# Nanobody mutations against a Corynebacterium DUF3806 protein

The target, a DUF3806 domain-containing protein from Corynebacterium (possibly one domain of it): MNTDNPADTQDIRPLTDEEQGWIDQNWQIASGQGMTKDTDSLTLGYQAARGKWELAPADDRPRAEHSVVGLGALIGQYICNFTDFEWGVRGEGSSAQWVLTNPDGEIIEPMQRMAELWSGSMKKTVGGYVDEVLEKYSGER

The starting nanobody, numbered sequentially along the chain: QVQLVESGGGLVQAGGSLRLSCAASGFTISVLYLYWYRQAPGKEREWVAAIRPVLGRIEYADSVKGRFTISRDNAKNTVYLQMNSLKPEDTAVYYCYVYFFDSYWGQGTQVTVSA

Folding the sequences together gives this model.
């Protein structure tokens, strides 16, 4: 669900310390693997992680959700680093979703966008998607 | 380097209880999505339970809901699986698992439930 619609923003809260810690740990691990240098590195990191997932034996293969959430957090944090978007959580309980919001009230759903990249329903590279977001929302930075 | 070490498996009679532990090193477990899987002889590995410190979610497979409880001890960097009302069908090697851009599996701990 991609919306700039204010009706969907009323229940967004800041991250808890634990949630922020998870975002930070995910980023640190991705950085250590060379995935965070630029948007080409995001694409290559995605392809490596996807390939490892695809090559695992069927009885050892993790649920795709593991990959989608971790890679979604990676691109979400990348976007935050170059725009005025910040993390938040929309909704409660089992409906809760990671979102990015900016002062203008615009919303990005990085986990949903990663699910679309993962399934192939978004016909872009990971870096291509992130480049488009940065072009739209970052000034010179 | 991520390492996961399971312990606490053993032989128990049906209706009994066991508590499995998954000790992690190389990551802080309070911020990990950690999963328990199990594999019975001749069967595919199946998901059992998950603890997701992010968003506060704990989930269980239908076959264990109400009998198994997942929890964590952040000071010991350890996640637990409390297994109650055990059945012979729960006999399997139990694995803990995390994913951070690669898969990390523990070596497994055997649980055997006798009739």
């Amino acid at each position: 669900m991609n919306t700039d619609n204010p009706a969907d923003t009323q229940d967004i809260r800041p991250l808890t310390d634990e949630e922020q810690g998870w975002i930070d740990q995910n980023w640190q691990i991705a950085s250590g693997q060379g995935m965070t240098k630029d948007t080409d590195s995001l694409t290559l990191g995605y392809q490596a992680a996807r390939g490892k997932w695809e090559l695992a034996p069927a009885d050892d293969r993790p649920r795709a959700e593991h990959s989608v959430v971790g890679l979604g957090a990676l691109i979400g944090q990348y976007i935050c680093n170059f725009t005025d978007f910040e993390w938040g959580v929309r909704g409660e309980g089992s409906s809760a979703q990671w979102v990015l919001t900016n002062p203008d009230g615009e919303i990005i759903e990085p986990m949903q966008r990663m699910a679309e990249l993962w399934s192939g329903s978004m016909k872009k590279t990971v870096g291509g998607y992130v480049d488009e977001v940065l072009e739209k929302y970052s000034g010179e930075r | 380097q991520v390492q996961l070490v399971e312990s606490g498996g053993g032989l128990v009679q049906a209706g009994g209880s066991l508590r499995l532990s998954c000790a992690a090193s190389g990551f802080t477990i309070s911020v990990l999505y950690l999963y328990w899987y199990r594999q019975a002889p001749g069967k595919e590995r199946e998901w059992v339970a998950a603890i997701r410190p992010v968003l506060g979610r704990i989930e269980y497979a239908d076959s264990v809901k109400g009998r198994f409880t997942i929890s964590r001890d952040n000071a010991k960097n350890t996640v637990y699986l409390q297994m109650n009302s055990l059945k012979p069908e729960d006999t399997a090697v139990y694995y803990c698992y995390v994913y951070f851009f690669d898969s990390y599996w523990g070596q497994g701990t055997q649980v055997t439930v006798s009739a």

All structures here were computed, and every judgment that a mutation strengthened or weakened binding is a prediction, not a measurement.

Design 1. The mutation p.Val31Thr, in the nanobody's CDR1, was predicted to be damaging. Val31 had rested against the target's Gly21, Trp22 and Gln25, with a backbone hydrogen bond to Trp22. Threonine, similar in shape but polar, kept the first two contacts and hydrogen-bonded to Gln25, but lost the bond to Trp22. Elsewhere, the binder's Glu59 came near the target's like-charged Glu65, and the binder's Asp102 no longer packed against the target's Lys52. The new bond apparently did not repay these costs.

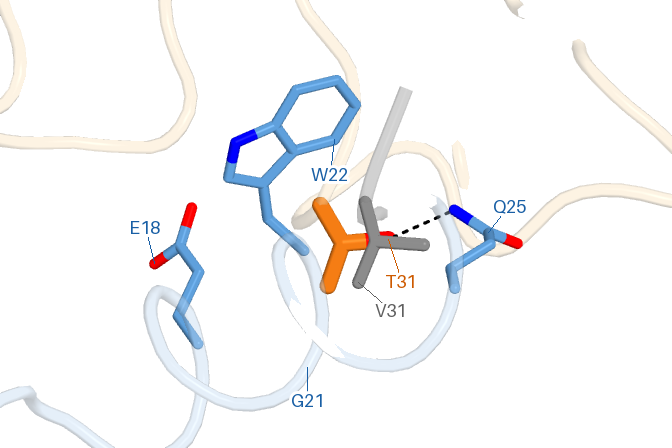
The p.Val31Thr site, with the old side chain in gray, the new one in orange and the target's Glu18, Gly21, Trp22 and Gln25 in blue. The close-ups each come from a single predicted structure, whose polar contacts are dashed; the discussion ignores those that don't recur across predictions.

Design 2. In CDR2, p.Pro53Arg was expected to hurt badly. Pro53 had no consistent contact with the target, and the arginine variant could not be placed with confidence, so contacts offer no explanation. Proline restricts the backbone, and it may have been holding the loop in a useful shape.

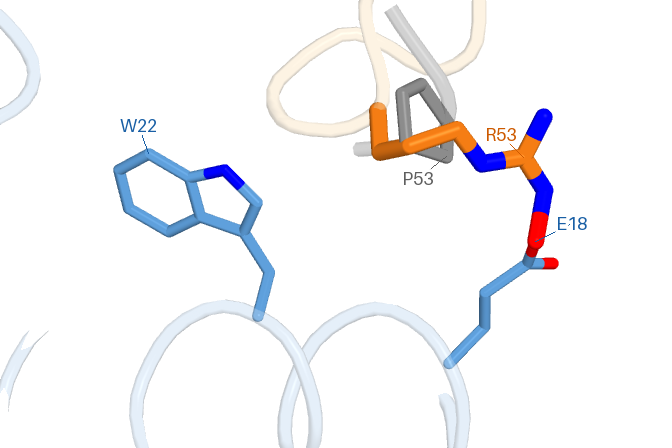
The p.Pro53Arg site beside the target's Glu18 and Trp22.

Design 3. One position along, p.Val54Leu was predicted to be damaging. Val54 had touched the target's Trp98, on a strand, and leucine reached Glu19 and Val89 as well. Wider contact was therefore not enough. Possibly leucine, which branches farther from the backbone, suited the loop less well or crowded the charged Glu19.

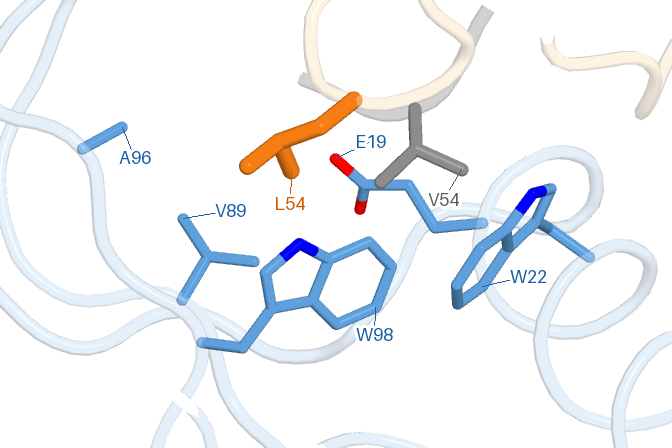
The p.Val54Leu site with the target's Glu19, Trp22, Val89, Ala96 and Trp98.

Design 4. Back in CDR1, p.Val31Phe was expected to hurt. Valine had fitted against the target helix carrying Trp22 and Gln25, while phenylalanine gave no reliable model of the complex. Since both a polar and a bulky replacement had fared worse, the site seemed to prefer something small and nonpolar.

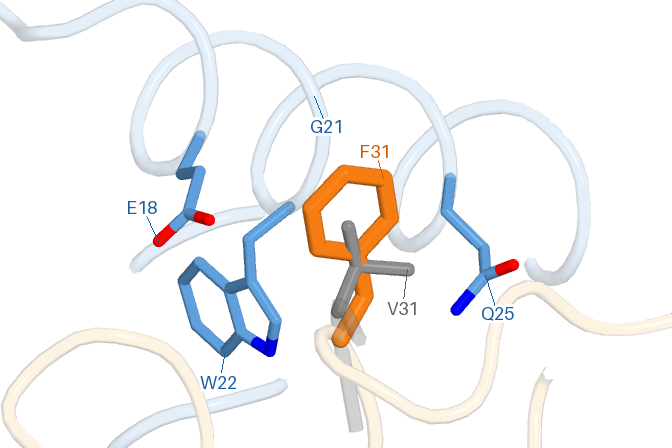
The p.Val31Phe site facing the target's Glu18, Gly21, Trp22 and Gln25.

Design 5. The pair p.Val31Leu + p.Leu55Ile, in CDR1 and CDR2, was predicted to be damaging. Besides Val31's helix contacts, it put at stake Leu55's contact with the target's Ala96 and its backbone hydrogen bond to Glu19. Both swaps preserved hydrophobicity while altering shape, yet the binder's position became uncertain. Neither mutation can be blamed individually.

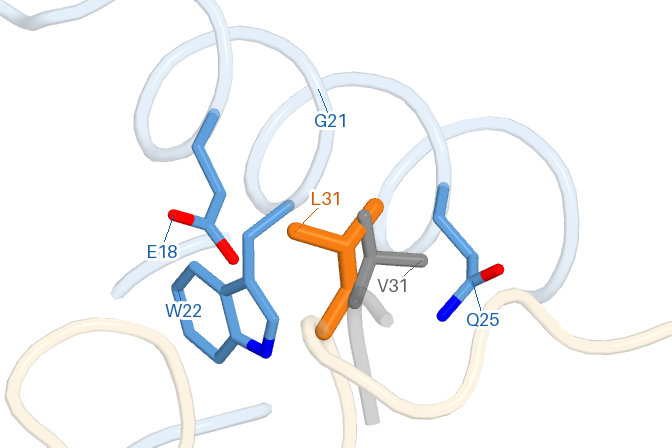
The p.Val31Leu site with the target's Glu18, Gly21, Trp22 and Gln25.

Design 6. In CDR3, p.Asp102Gly was predicted to be severely damaging. Asp102 had lain against the target's Lys52 and formed a salt bridge with it. With glycine, no dependable binding arrangement emerged. Losing the charge pair is a plausible cause, though glycine may also have loosened the loop.

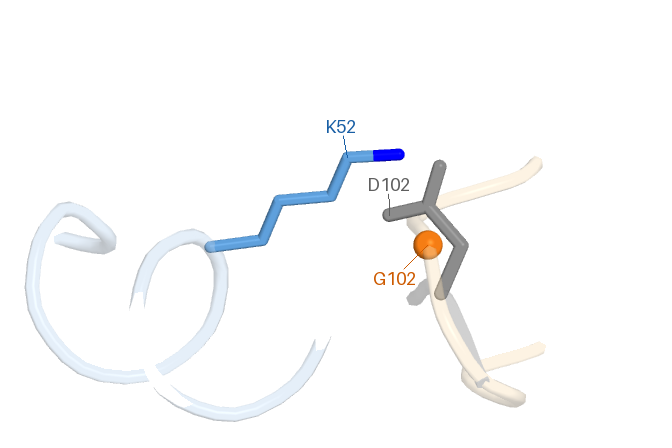
The p.Asp102Gly site opposite the target's Lys52.

Design 7. Also in CDR3, p.Tyr99Arg was expected to hurt considerably. The tyrosine ring had leaned on His66 and Ser67 of a target helix, and the arginine variant found no convincing placement. A flexible, charged chain was probably a poor substitute for a flat ring on this surface.

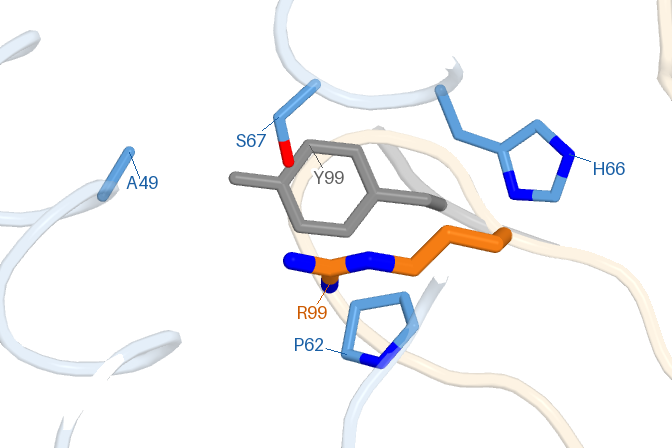
The p.Tyr99Arg site with the target's Ala49, Pro62, His66 and Ser67.

Design 8. The CDR2 mutation p.Val54Tyr was predicted to be very damaging. Where valine had sat against the target's Trp98, tyrosine left the complex without a trustworthy model. Its large ring may have exceeded the available room, which would fit the milder setback with leucine.

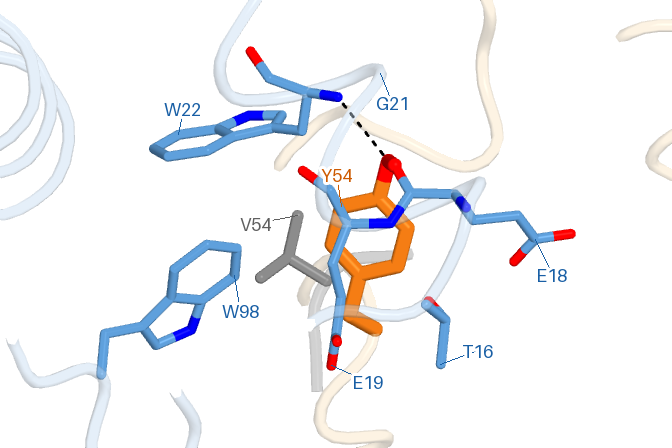
The p.Val54Tyr site among the target's Thr16, Glu18, Glu19, Gly21, Trp22 and Trp98.

Design 9. Together, p.Arg52Asn + p.Tyr99Glu, in CDR2 and CDR3, were expected to hurt. The binder's Arg52 had formed a salt bridge with the target's Glu65, while lying near the like-charged Arg63. Asparagine removed that charge, and glutamate replaced the ring that had met the target's His66 and Ser67. The resulting placement was uncertain, and either mutation could have been responsible. The starting nanobody remained the best design so far.

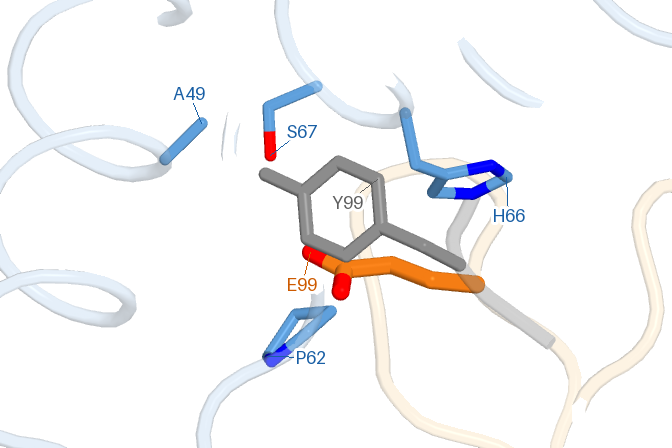
The p.Tyr99Glu site with the target's Ala49, Pro62, His66 and Ser67.

Design 10. In CDR1, p.Tyr35Thr was predicted to be advantageous. Tyr35 had both touched and hydrogen-bonded to the target's His66, and threonine kept only the touch. In the binder's framework, however, Tyr37 gained contact with the target's Pro62 and a hydrogen bond to the backbone of Arg63, while Arg45 settled against the target's Asp60. The binder's Trp105 left Asp60, and its Arg57 lost a hydrogen bond to the target's Ser94 backbone. The smaller side chain may have let the framework seat better against the target loop. This became the best design so far.

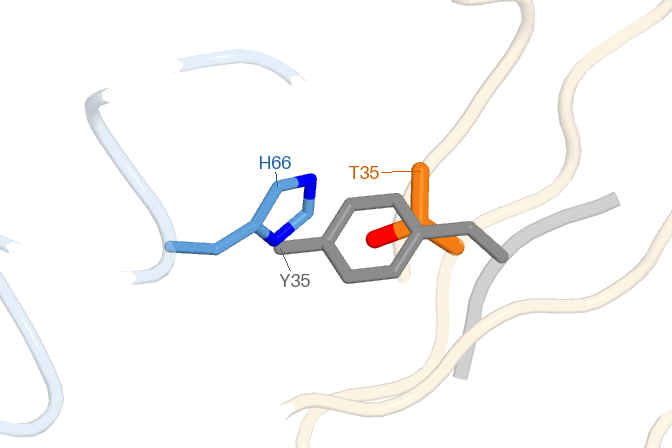
The p.Tyr35Thr site next to the target's His66.

Design 11. Added to that design, p.Tyr99Phe in CDR3 was expected to help. Tyr99 had by then been touching the target's His66, Ser67 and Gly70. Phenylalanine kept all three and added Ala49 and Leu71, although the binder's Phe101 gave up Gly70. Dropping the hydroxyl probably let the ring nestle against these nonpolar helix residues, consistent with the poor showing of the designs carrying charges here. Phe99 was carried forward alongside Thr35.

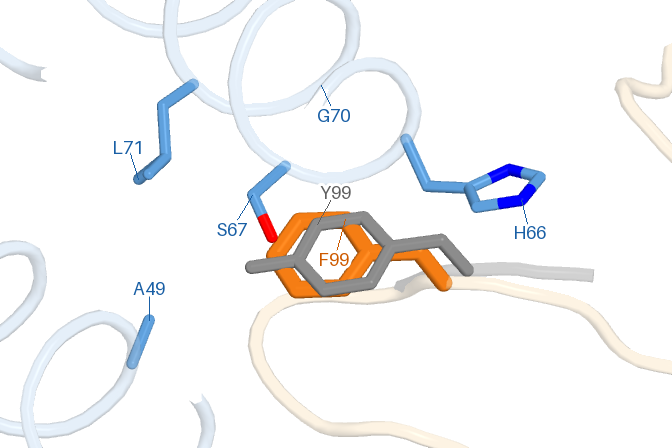
The p.Tyr99Phe site with the target's Ala49, His66, Ser67, Gly70 and Leu71.

Design 12. Farther along CDR3, p.Ser103Ile was predicted to be highly damaging. Ser103 had only grazed the target's Pro62, but isoleucine yielded no reliable complex. So slight a contact explains little. A bulky, branched residue may have disturbed the loop next to the binder's Asp102.

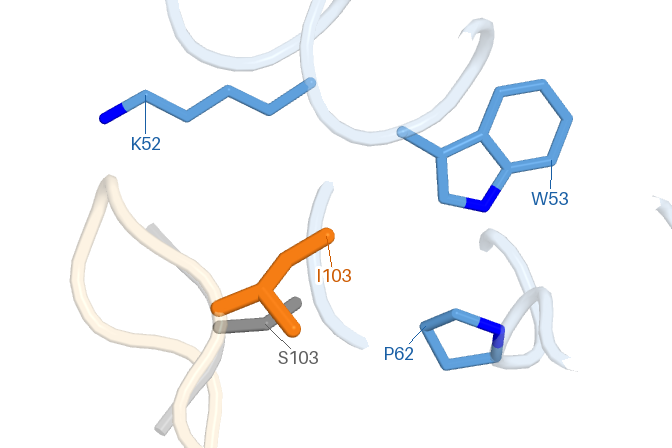
The p.Ser103Ile site near the target's Lys52, Trp53 and Pro62.

Design 13. In CDR1, p.Ser30Ala was expected to help. Serine and alanine each made only marginal contact with the target's Glu18, and nothing else at the interface changed, so the contacts do not account for the gain. Ala30 joined Thr35 and Phe99 in the best design so far.

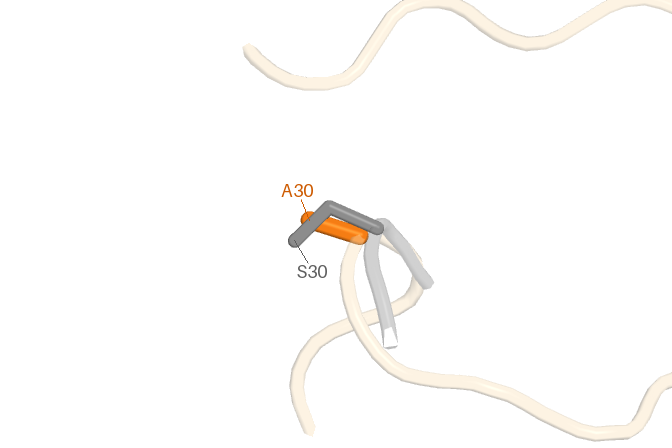
The p.Ser30Ala site, with no target residue close enough to be drawn.

Design 14. The CDR3 reversion p.Phe99Tyr was predicted to be severely damaging. Phenylalanine had met the target's Ala49, His66, Ser67, Gly70 and Leu71, and restoring the hydroxyl left the binder's placement in doubt. The direction agreed with a preference for a nonpolar ring. The size of the drop was unexplained, since earlier designs had accommodated Tyr99.

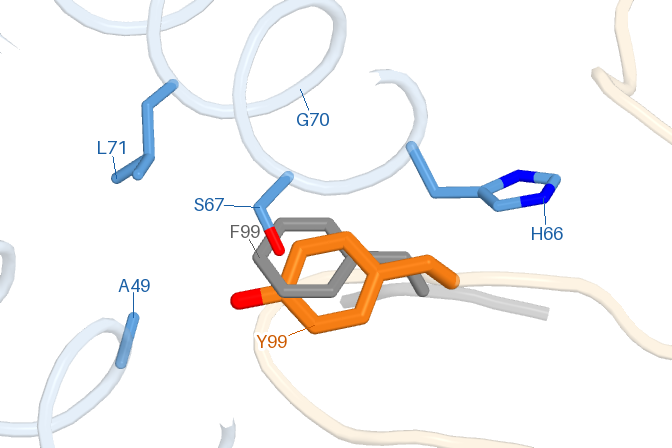
The p.Phe99Tyr site with the target's Ala49, His66, Ser67, Gly70 and Leu71.

Design 15. The combination p.Ala30Arg + p.Val54Ile, in CDR1 and CDR2, was predicted to be advantageous. Where Ala30 had only skimmed the target's Glu18, Arg30 made a backbone hydrogen bond to Gln25, as the binder's Thr28 lost its own. Ile54 extended valine's contact with the target's Trp98 to Val89, Ala96 and Gln97. The binder's Tyr33 gained a hydrogen bond to the target's Glu18 but left Val69, and the binder's Val31 left Gly21. Unlike leucine and tyrosine, isoleucine shares valine's branching near the backbone, which may have let it add bulk comfortably. Neither mutation was tested alone, so the credit cannot be divided. Both were kept.

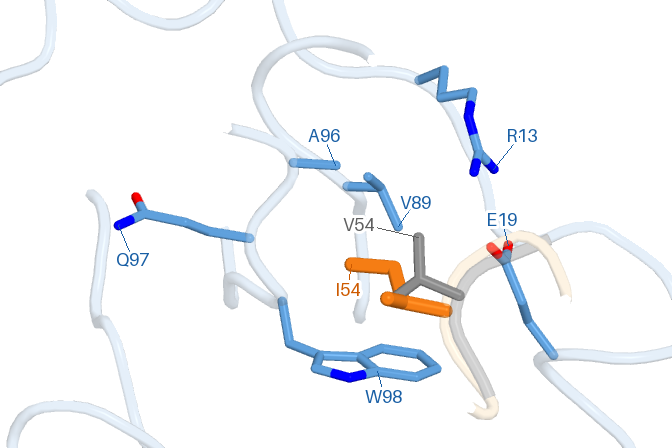
The p.Val54Ile site with the target's Arg13, Glu19, Val89, Ala96, Gln97 and Trp98.

That design was the best overall. It carried p.Ser30Arg + p.Tyr35Thr + p.Val54Ile + p.Tyr99Phe, had a confidently modelled interface and was predicted to bind far better than the starting nanobody.

Its sequence: QVQLVESGGGLVQAGGSLRLSCAASGFTIRVLYLTWYRQAPGKEREWVAAIRPILGRIEYADSVKGRFTISRDNAKNTVYLQMNSLKPEDTAVYYCYVFFFDSYWGQGTQVTVSA

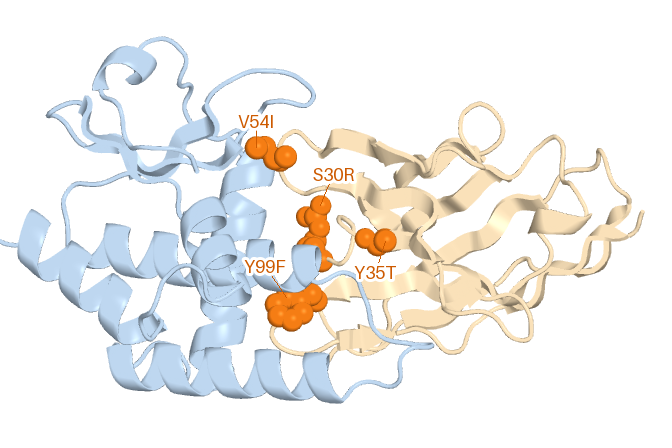
The whole final complex, with the target in pale blue, the binder in pale orange and the side chains that differ from the start as orange spheres.

Against this target, the predictions favored aromatic CDR3 residues lying across the helices. The best-supported choice was the binder's Phe99, against the target's His66, Ser67 and Gly70. Beside it, Phe100 and Phe101 covered the target's Ile29, with Phe101 also reaching Met35, Leu71 and Leu74, though neither was varied. The smaller threonine was preferred to tyrosine at binder position 35, with the framework's Tyr37 engaging the target's Pro62, Arg63 and His66.

In CDR2, the predictions favored keeping Pro53, which ended up against the target's Trp22 and Trp98, and a compact, beta-branched hydrophobic residue at 54 facing Trp98. The best design also retained three salt bridges: binder Asp102 to target Lys52, binder Arg52 to target Glu65, and binder Arg72 to target Glu18. Only the first was tested by a single mutation.

The predictions argued against polar or charged groups at binder position 99, leucine or tyrosine at 54, glycine at 102 and isoleucine in place of the small Ser103. They also favored leaving Val31 alone, although it was no longer a main contact in the best design.